# Nanobody binding to a bacterial SRPBCC family protein

Target, an SRPBCC family protein: MRRYIHETVVSTPPESLFRAITELTHWPRWDPELESIEHDGALAPGTRFFLTPRGGPRVRMSIEKAEAPSCFSDLSHLPLATLRTVHEFHPVPGGGTRVRLTLEVFGPLGFLWDRLLVRKQAAGAEAQTRAFVRHVEQRS

Starting nanobody: QVQLQESGGGLVQAGGSLRLSCAASGSITGLHVTTWYRQAPGKQREWVATMIGDIFEMYASSVEGRFTLSRDNAKNTVYLQMNSLKPEDTAVYYCNLYWRDEFYWGQGTQVTVSS

Predicted structure:
Amino acid sequence: MRRYIHETVVSTPPESLFRAITELTHWPRWDPELESIEHDGALAPGTRFFLTPRGGPRVRMSIEKAEAPSCFSDLSHLPLATLRTVHEFHPVPGGGTRVRLTLEVFGPLGFLWDRLLVRKQAAGAEAQTRAFVRHVEQRS
Amino acid sequence: QVQLQESGGGLVQAGGSLRLSCAASGSITGLHVTTWYRQAPGKQREWVATMIGDIFEMYASSVEGRFTLSRDNAKNTVYLQMNSLKPEDTAVYYCNLYWRDEFYWGQGTQVTVSS
Repeated sequence: MRRYIHETVVSTPPESLFRAITELTHWPRWDPELESIEHDGALAPGTRFFLTPRGGPRVRMSIEKAEAPSCFSDLSHLPLATLRTVHEFHPVPGGGTRVRLTLEVFGPLGFLWDRLLVRKQAAGAEAQTRAFVRHVEQRS
Repeated sequence: QVQLQESGGGLVQAGGSLRLSCAASGSITGLHVTTWYRQAPGKQREWVATMIGDIFEMYASSVEGRFTLSRDNAKNTVYLQMNSLKPEDTAVYYCNLYWRDEFYWGQGTQVTVSS
């Protein structure tokens, strides 16, 4: 198993962040590495959706957890591996929000997907989080 | 040092077939991942298909059912059989190999599909 954690503090409220992260079909608006998301709007655990990265394969996804306003977790189903992506939004004293991104890759070929994919995603986590927050703030 | 050579591109009518080859120099043993990408003029490079050793094959939805990967271990060559070709398949096709924590690229082979 390989795990990566990134945290930053932003001024945006947890409720706004959670609403935006759960609008799955809008992810390509703030993540330039994504071409499209196919999702029917349901957020129950086990809900399936599809993610197509720019230049990459269409990926089967499922929702693991959607607990407003603090946590959204999804699973990417890769050959003989799973990538778990967890977004957490926790208020901090003084009115900010701690945004925590956890990337976890596991399974028989987890080491391969770490090298081919997840290590680079983790290295870009700060830039991705700032783009996401900017997107949320521009909506209001 | 591993070198990759793509071949088999060319001009073909819509509905036709081509077989691309990605030949690797030297002996490729153990886990290896071969990926085909393509790039049309003015477009970003897009993923086409991936073969993980002899275990898995994955295809982009735009080519699934028409393209097939195979491997000849004696020749260290991966093939991309492209059937039912369409004008939108026109691109330079690139082979990538991941092996022993290194990435290797070929120079590309042109595929042109006329209507």

Every structure and binding outcome described here was predicted by computation rather than measured.

## The binder's CDR3 and CDR2

The first step, Y98V, changed CDR3 (numbering is sequential along each chain). Tyr98 had no assignable partners, because the starting nanobody could not be placed reliably on the target. The mutation weakened predicted binding and was dropped. The valine variant's placement was also uncertain, so contacts offered no explanation.

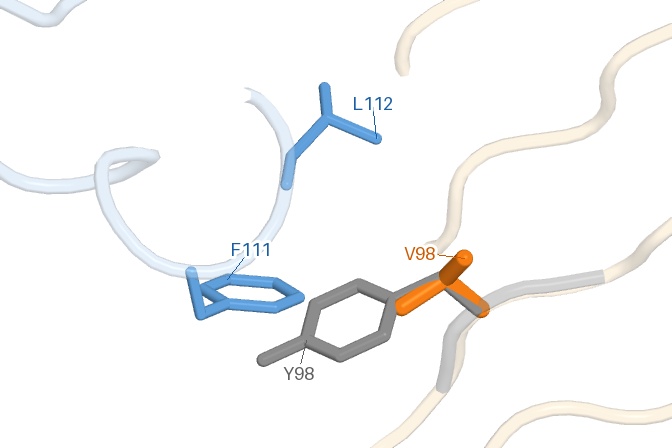
Y98V near target Phe111 and Leu112, with the old binder laid onto the new pose (old side chain gray, new orange, target residues blue). Throughout, dashed lines are the polar contacts of just the one model drawn; the text goes by what most predictions agree on, which may be fewer bonds.

M58I replaced Met58 in CDR2, whose partners were likewise unknown. This variant was predicted to bind less strongly than the starting design and was discarded. Again, there was no dependable complex to interpret.

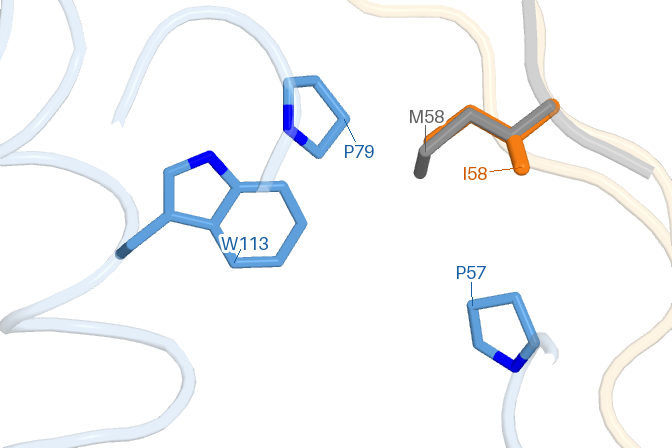
M58I with target Pro57, Pro79 and Trp113.

Y98L exchanged the still unplaced Tyr98 for leucine. The predicted effect was that binding became neither stronger nor weaker. The pose stayed unresolved, and the starting sequence remained the best design so far.

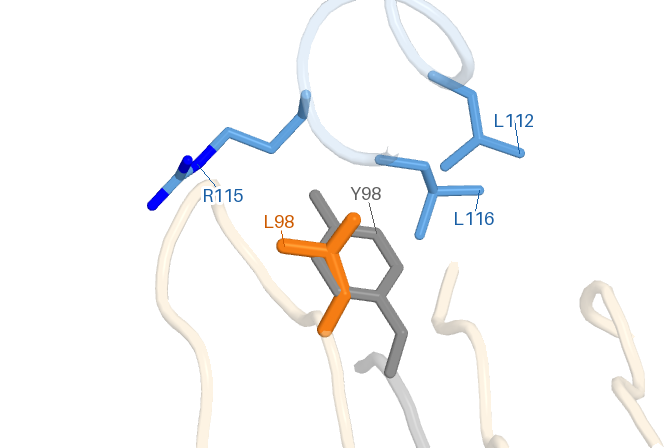
Y98L with target Leu112, Arg115 and Leu116.

## CDR1 and the target helix

V33A+Y98L combined that leucine with a change at Val33 in CDR1, which also had no known contacts. In the model, the pair appeared to enhance binding greatly, and it became the best design so far. A defined complex emerged, with Leu98 against the target's helical residues Leu112, Arg115 and Leu116, and Ala33 grazing Leu116. Since Y98L alone had been neutral, V33A made the difference in this background. Its small side chain probably let the helix approach more closely.

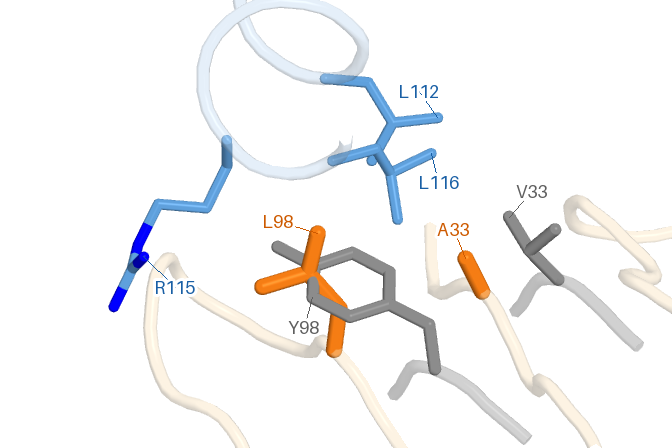
V33A+Y98L with target Leu112, Arg115 and Leu116.

Next came L31I, at a CDR1 leucine that rested on target Phe111. Our calculations indicated that it favored complex formation, and it was carried forward. Ile31 reached target Leu109 and Leu112 as well as Phe111, while binder Ile52 gained contact with target Trp113. Isoleucine branches nearer the backbone than leucine, a shape that may have fitted this nonpolar patch better.

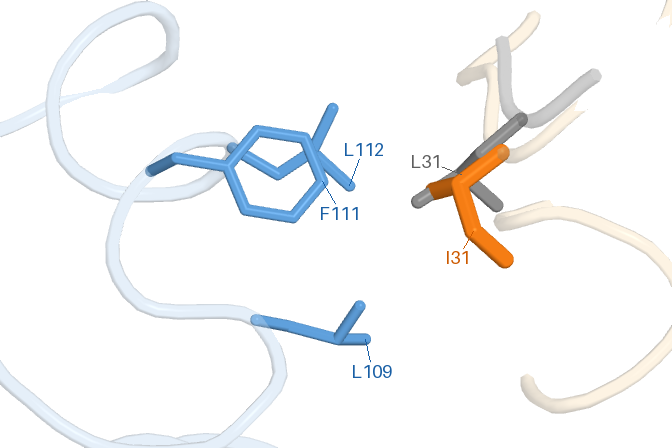
L31I with target Leu109, Phe111 and Leu112.

## CDR2 and the target's hydrophobic surface

I52R+F56D altered two CDR2 residues. Ile52 had lain against target Leu112 and Trp113, and Phe56 against the target's loop residues Pro79, Leu80 and Leu109. The pair sharply weakened predicted binding and was rejected. No reliable pose remained. Burying charges against nonpolar groups means stripping away their water without compensation, a plausible cause, although the two mutations' effects could not be separated.

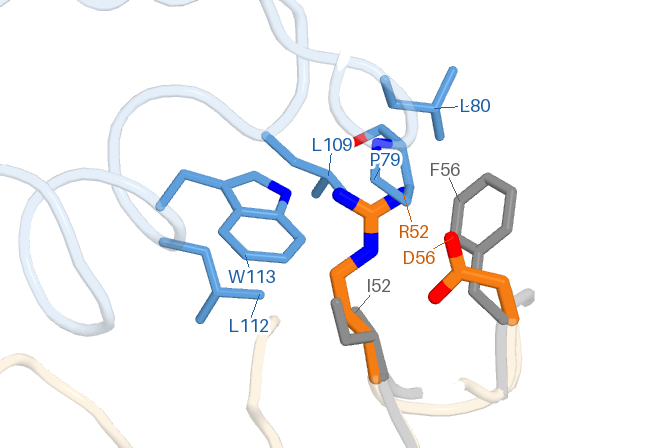
I52R+F56D laid onto the earlier design's pose, with target Pro79, Leu80, Leu109, Leu112 and Trp113.

I52W+F56V changed the same two residues, enlarging the one beside target Leu112 and Trp113 and shrinking the one on the target loops. The variant was expected to bind far less strongly and was not kept. Its placement was uncertain even though both side chains were hydrophobic, which suggested that shape mattered too. Tryptophan may have crowded the helix, or valine may have left a gap.

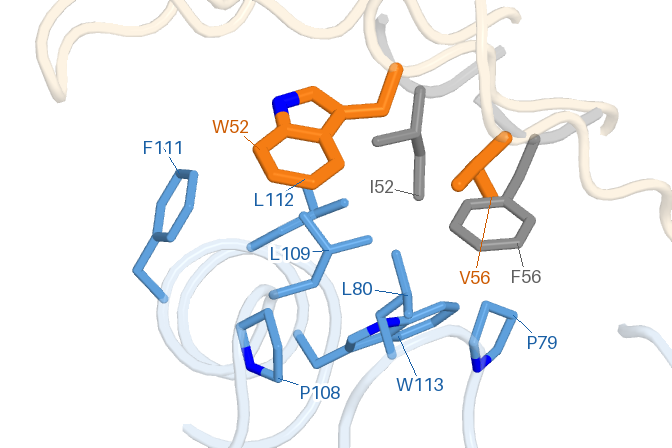
I52W+F56V with target Pro79, Leu80, Pro108, Leu109, Phe111, Leu112 and Trp113.

## Positions 33, 98 and 103 along the helix

A33L enlarged Ala33, which by now sat against target Leu112 and Leu116. The predicted effect was much weaker binding, so alanine stayed. The complex lost its defined arrangement. Together with the earlier valine result, this suggested room for little more than a methyl group.

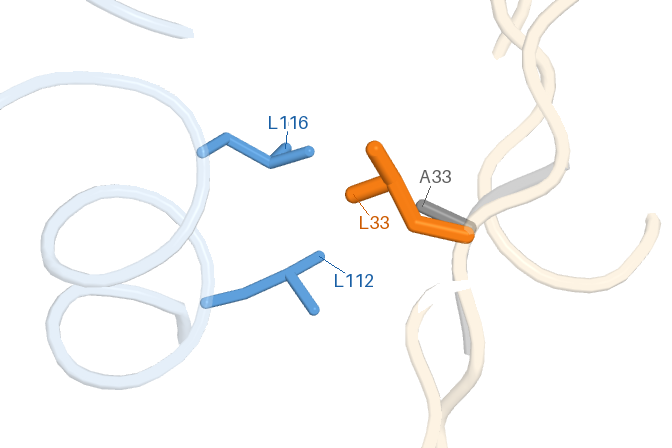
A33L laid onto the earlier design's pose, with target Leu112 and Leu116.

L98F+F103D changed two CDR3 residues: Leu98, which touched target Leu112, Arg115 and Leu116, and Phe103, which leaned on Arg115. The modeled pair appeared to impair binding severely and was set aside. The nanobody could no longer be positioned with confidence. A rigid ring at 98, the loss of one at 103, or both might have been responsible.

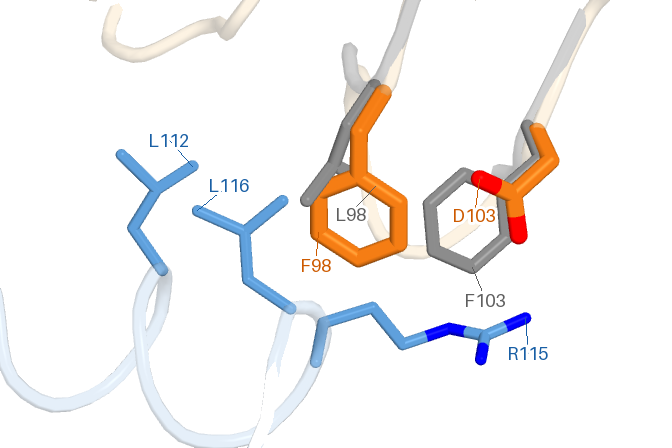
L98F+F103D laid onto the earlier design's pose, with target Leu112, Arg115 and Leu116.

L98Y restored the original tyrosine in place of the leucine facing those same helix residues. The calculations indicated that it strongly disfavored complex formation, and Leu98 was retained. Tyr98 touched the same target residues, but binder Ile52 lost target Trp113, and binder Asp101 lost a salt bridge to target Arg119. The larger ring may have shifted the helix's seating. Leucine, neutral in the starting design, thus mattered once Ala33 and Ile31 were present.

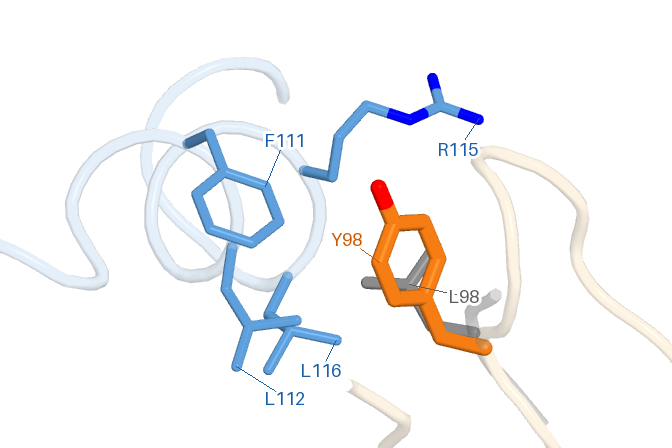
L98Y with target Phe111, Leu112, Arg115 and Leu116.

L98E put an acid where Leu98 met target Leu112, Arg115 and Leu116. It greatly weakened predicted binding and was dropped. No trustworthy pose was found. Although the arginine offered an opposite charge, the flanking leucines probably made this site too nonpolar for a carboxylate.

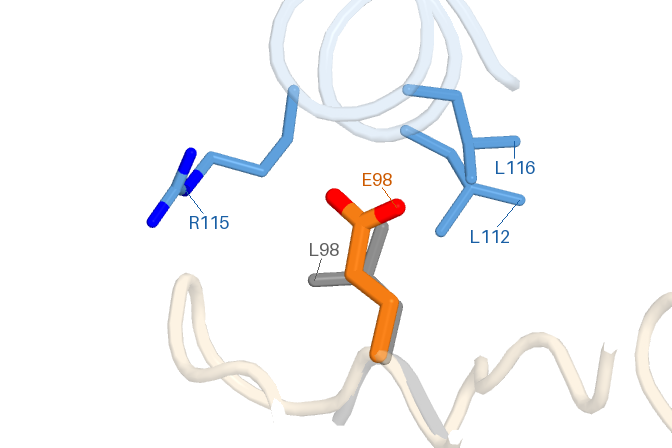
L98E laid onto the earlier design's pose, with target Leu112, Arg115 and Leu116.

F103Y added a hydroxyl to the ring resting on target Arg115. This variant was predicted to bind much less strongly, so Phe103 stayed. Tyr103 kept the contact and formed a hydrogen bond to the Arg115 backbone, but the salt bridge between binder Asp101 and target Arg119 disappeared. Accommodating the hydroxyl may have displaced CDR3, costing more than the new bond supplied.

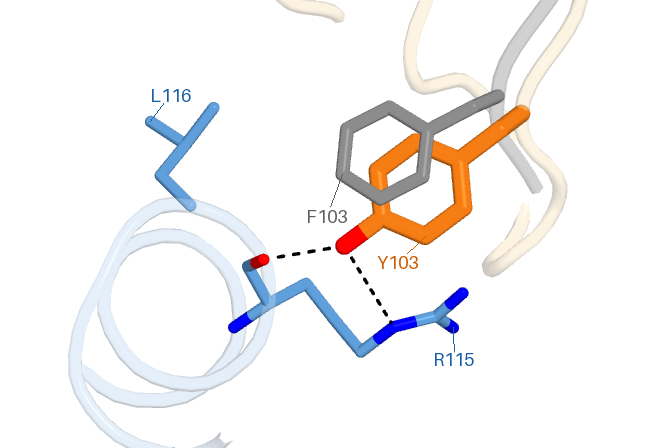
F103Y with target Arg115 and Leu116.

## CDR2 and the edges of the interface

I52D replaced the isoleucine lying against target Leu112 and Trp113. Its computed effect was far weaker binding, and it was rejected. The pose became indeterminate. This single mutation supported the inference that position 52 needed a nonpolar side chain, as aspartate could neither cover those residues well nor easily shed its water.

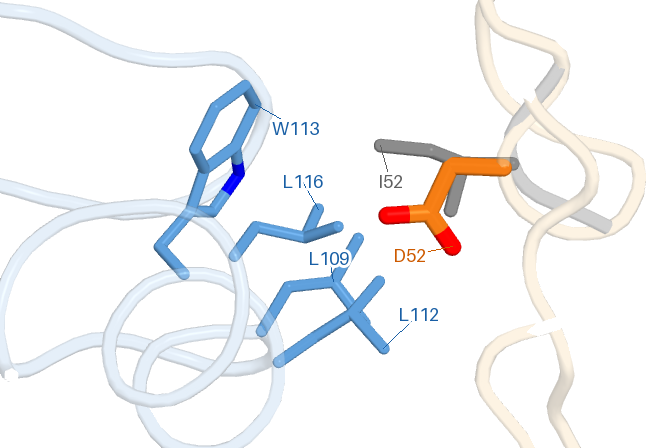
I52D laid onto the earlier design's pose, with target Leu109, Leu112, Trp113 and Leu116.

H32S+I55L+E57I+E102R spanned all three CDRs. Ile55 only brushed target Leu80, while His32, Glu57 and Glu102 had no persistent partners. The modeled combination appeared to enhance binding and became the best design so far. Leu55 still just reached Leu80 and the other new residues made no lasting contact, but binder Asp101 now nestled against target Arg115. Removing two acids and adding an arginine made the binder more positive, and the loops may have settled differently. Direct contacts did not explain the gain, and no single mutation could be credited.

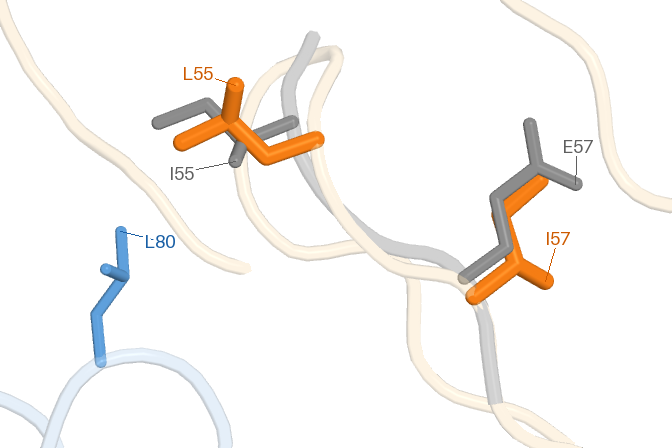
I55L+E57I, two of this step's mutations, with target Leu80.

I31L+F56Y+M58D+D101N changed four contacting residues. Ile31 had touched target Leu109 and Phe111, Phe56 target Pro79 and Leu80, and Met58 target Pro57 and Trp113. Asp101 had held target Arg115 through packing, a backbone hydrogen bond and a salt bridge. Our calculations indicated that the set strongly disfavored complex formation, and it was discarded.

The nanobody adopted a different pose. Leu31 moved to target Arg115 and Leu116, Tyr56 met Leu80 and Leu109, Asn101 reached Lys120, and Asp58 had no steady partner. Losing the charge at 101 and the nonpolar side chain at 58 could both have contributed, but neither was tested alone.

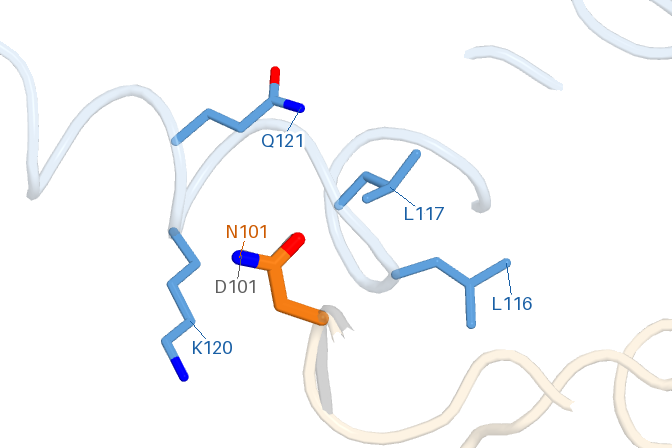
D101N with target Leu116, Leu117, Lys120 and Gln121, the old binder laid onto the new pose.

## The whole interface

The best design overall carried L31I+H32S+V33A+I55L+E57I+Y98L+E102R. It was predicted to bind far better than the starting nanobody, with moderate confidence in the modeled interface.

Final nanobody: QVQLQESGGGLVQAGGSLRLSCAASGSITGISATTWYRQAPGKQREWVATMIGDLFIMYASSVEGRFTLSRDNAKNTVYLQMNSLKPEDTAVYYCNLLWRDRFYWGQGTQVTVSS

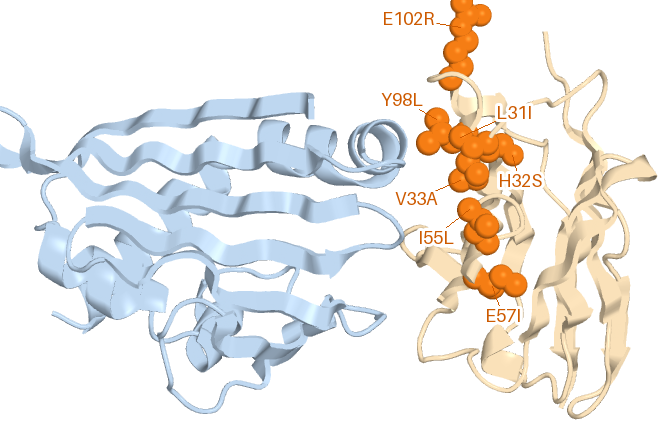
The final complex, with the target pale blue, the binder pale orange and side chains that differ from the start as orange spheres.

The predictions favored a closely fitted nonpolar surface around the target helix. They preferred a small alanine at binder position 33 against target Leu112 and Leu116, leucine at 98 across Leu112, Arg115 and Leu116, and isoleucine at 31 beside Leu109 and Phe111. Binder Ile52 covered target Leu112 and Trp113, while Phe103 and the acidic Asp101 engaged target Arg115.

On the target's loops, binder Phe56 covered Pro79 and Leu80, and Met58 bridged Pro57 and the helical Trp113. The binder framework also contributed, with Trp47 against target Gly56 and Pro57, and a backbone hydrogen bond from Ser61 to target Gly55. These contacts were less well tested individually.

The predictions argued against larger residues at 33, tyrosine at 98 or 103, and acids at 52 or 98. They favored preserving the size, shape and nonpolar character of the central side chains, with more freedom at peripheral positions such as 32, 55, 57 and 102.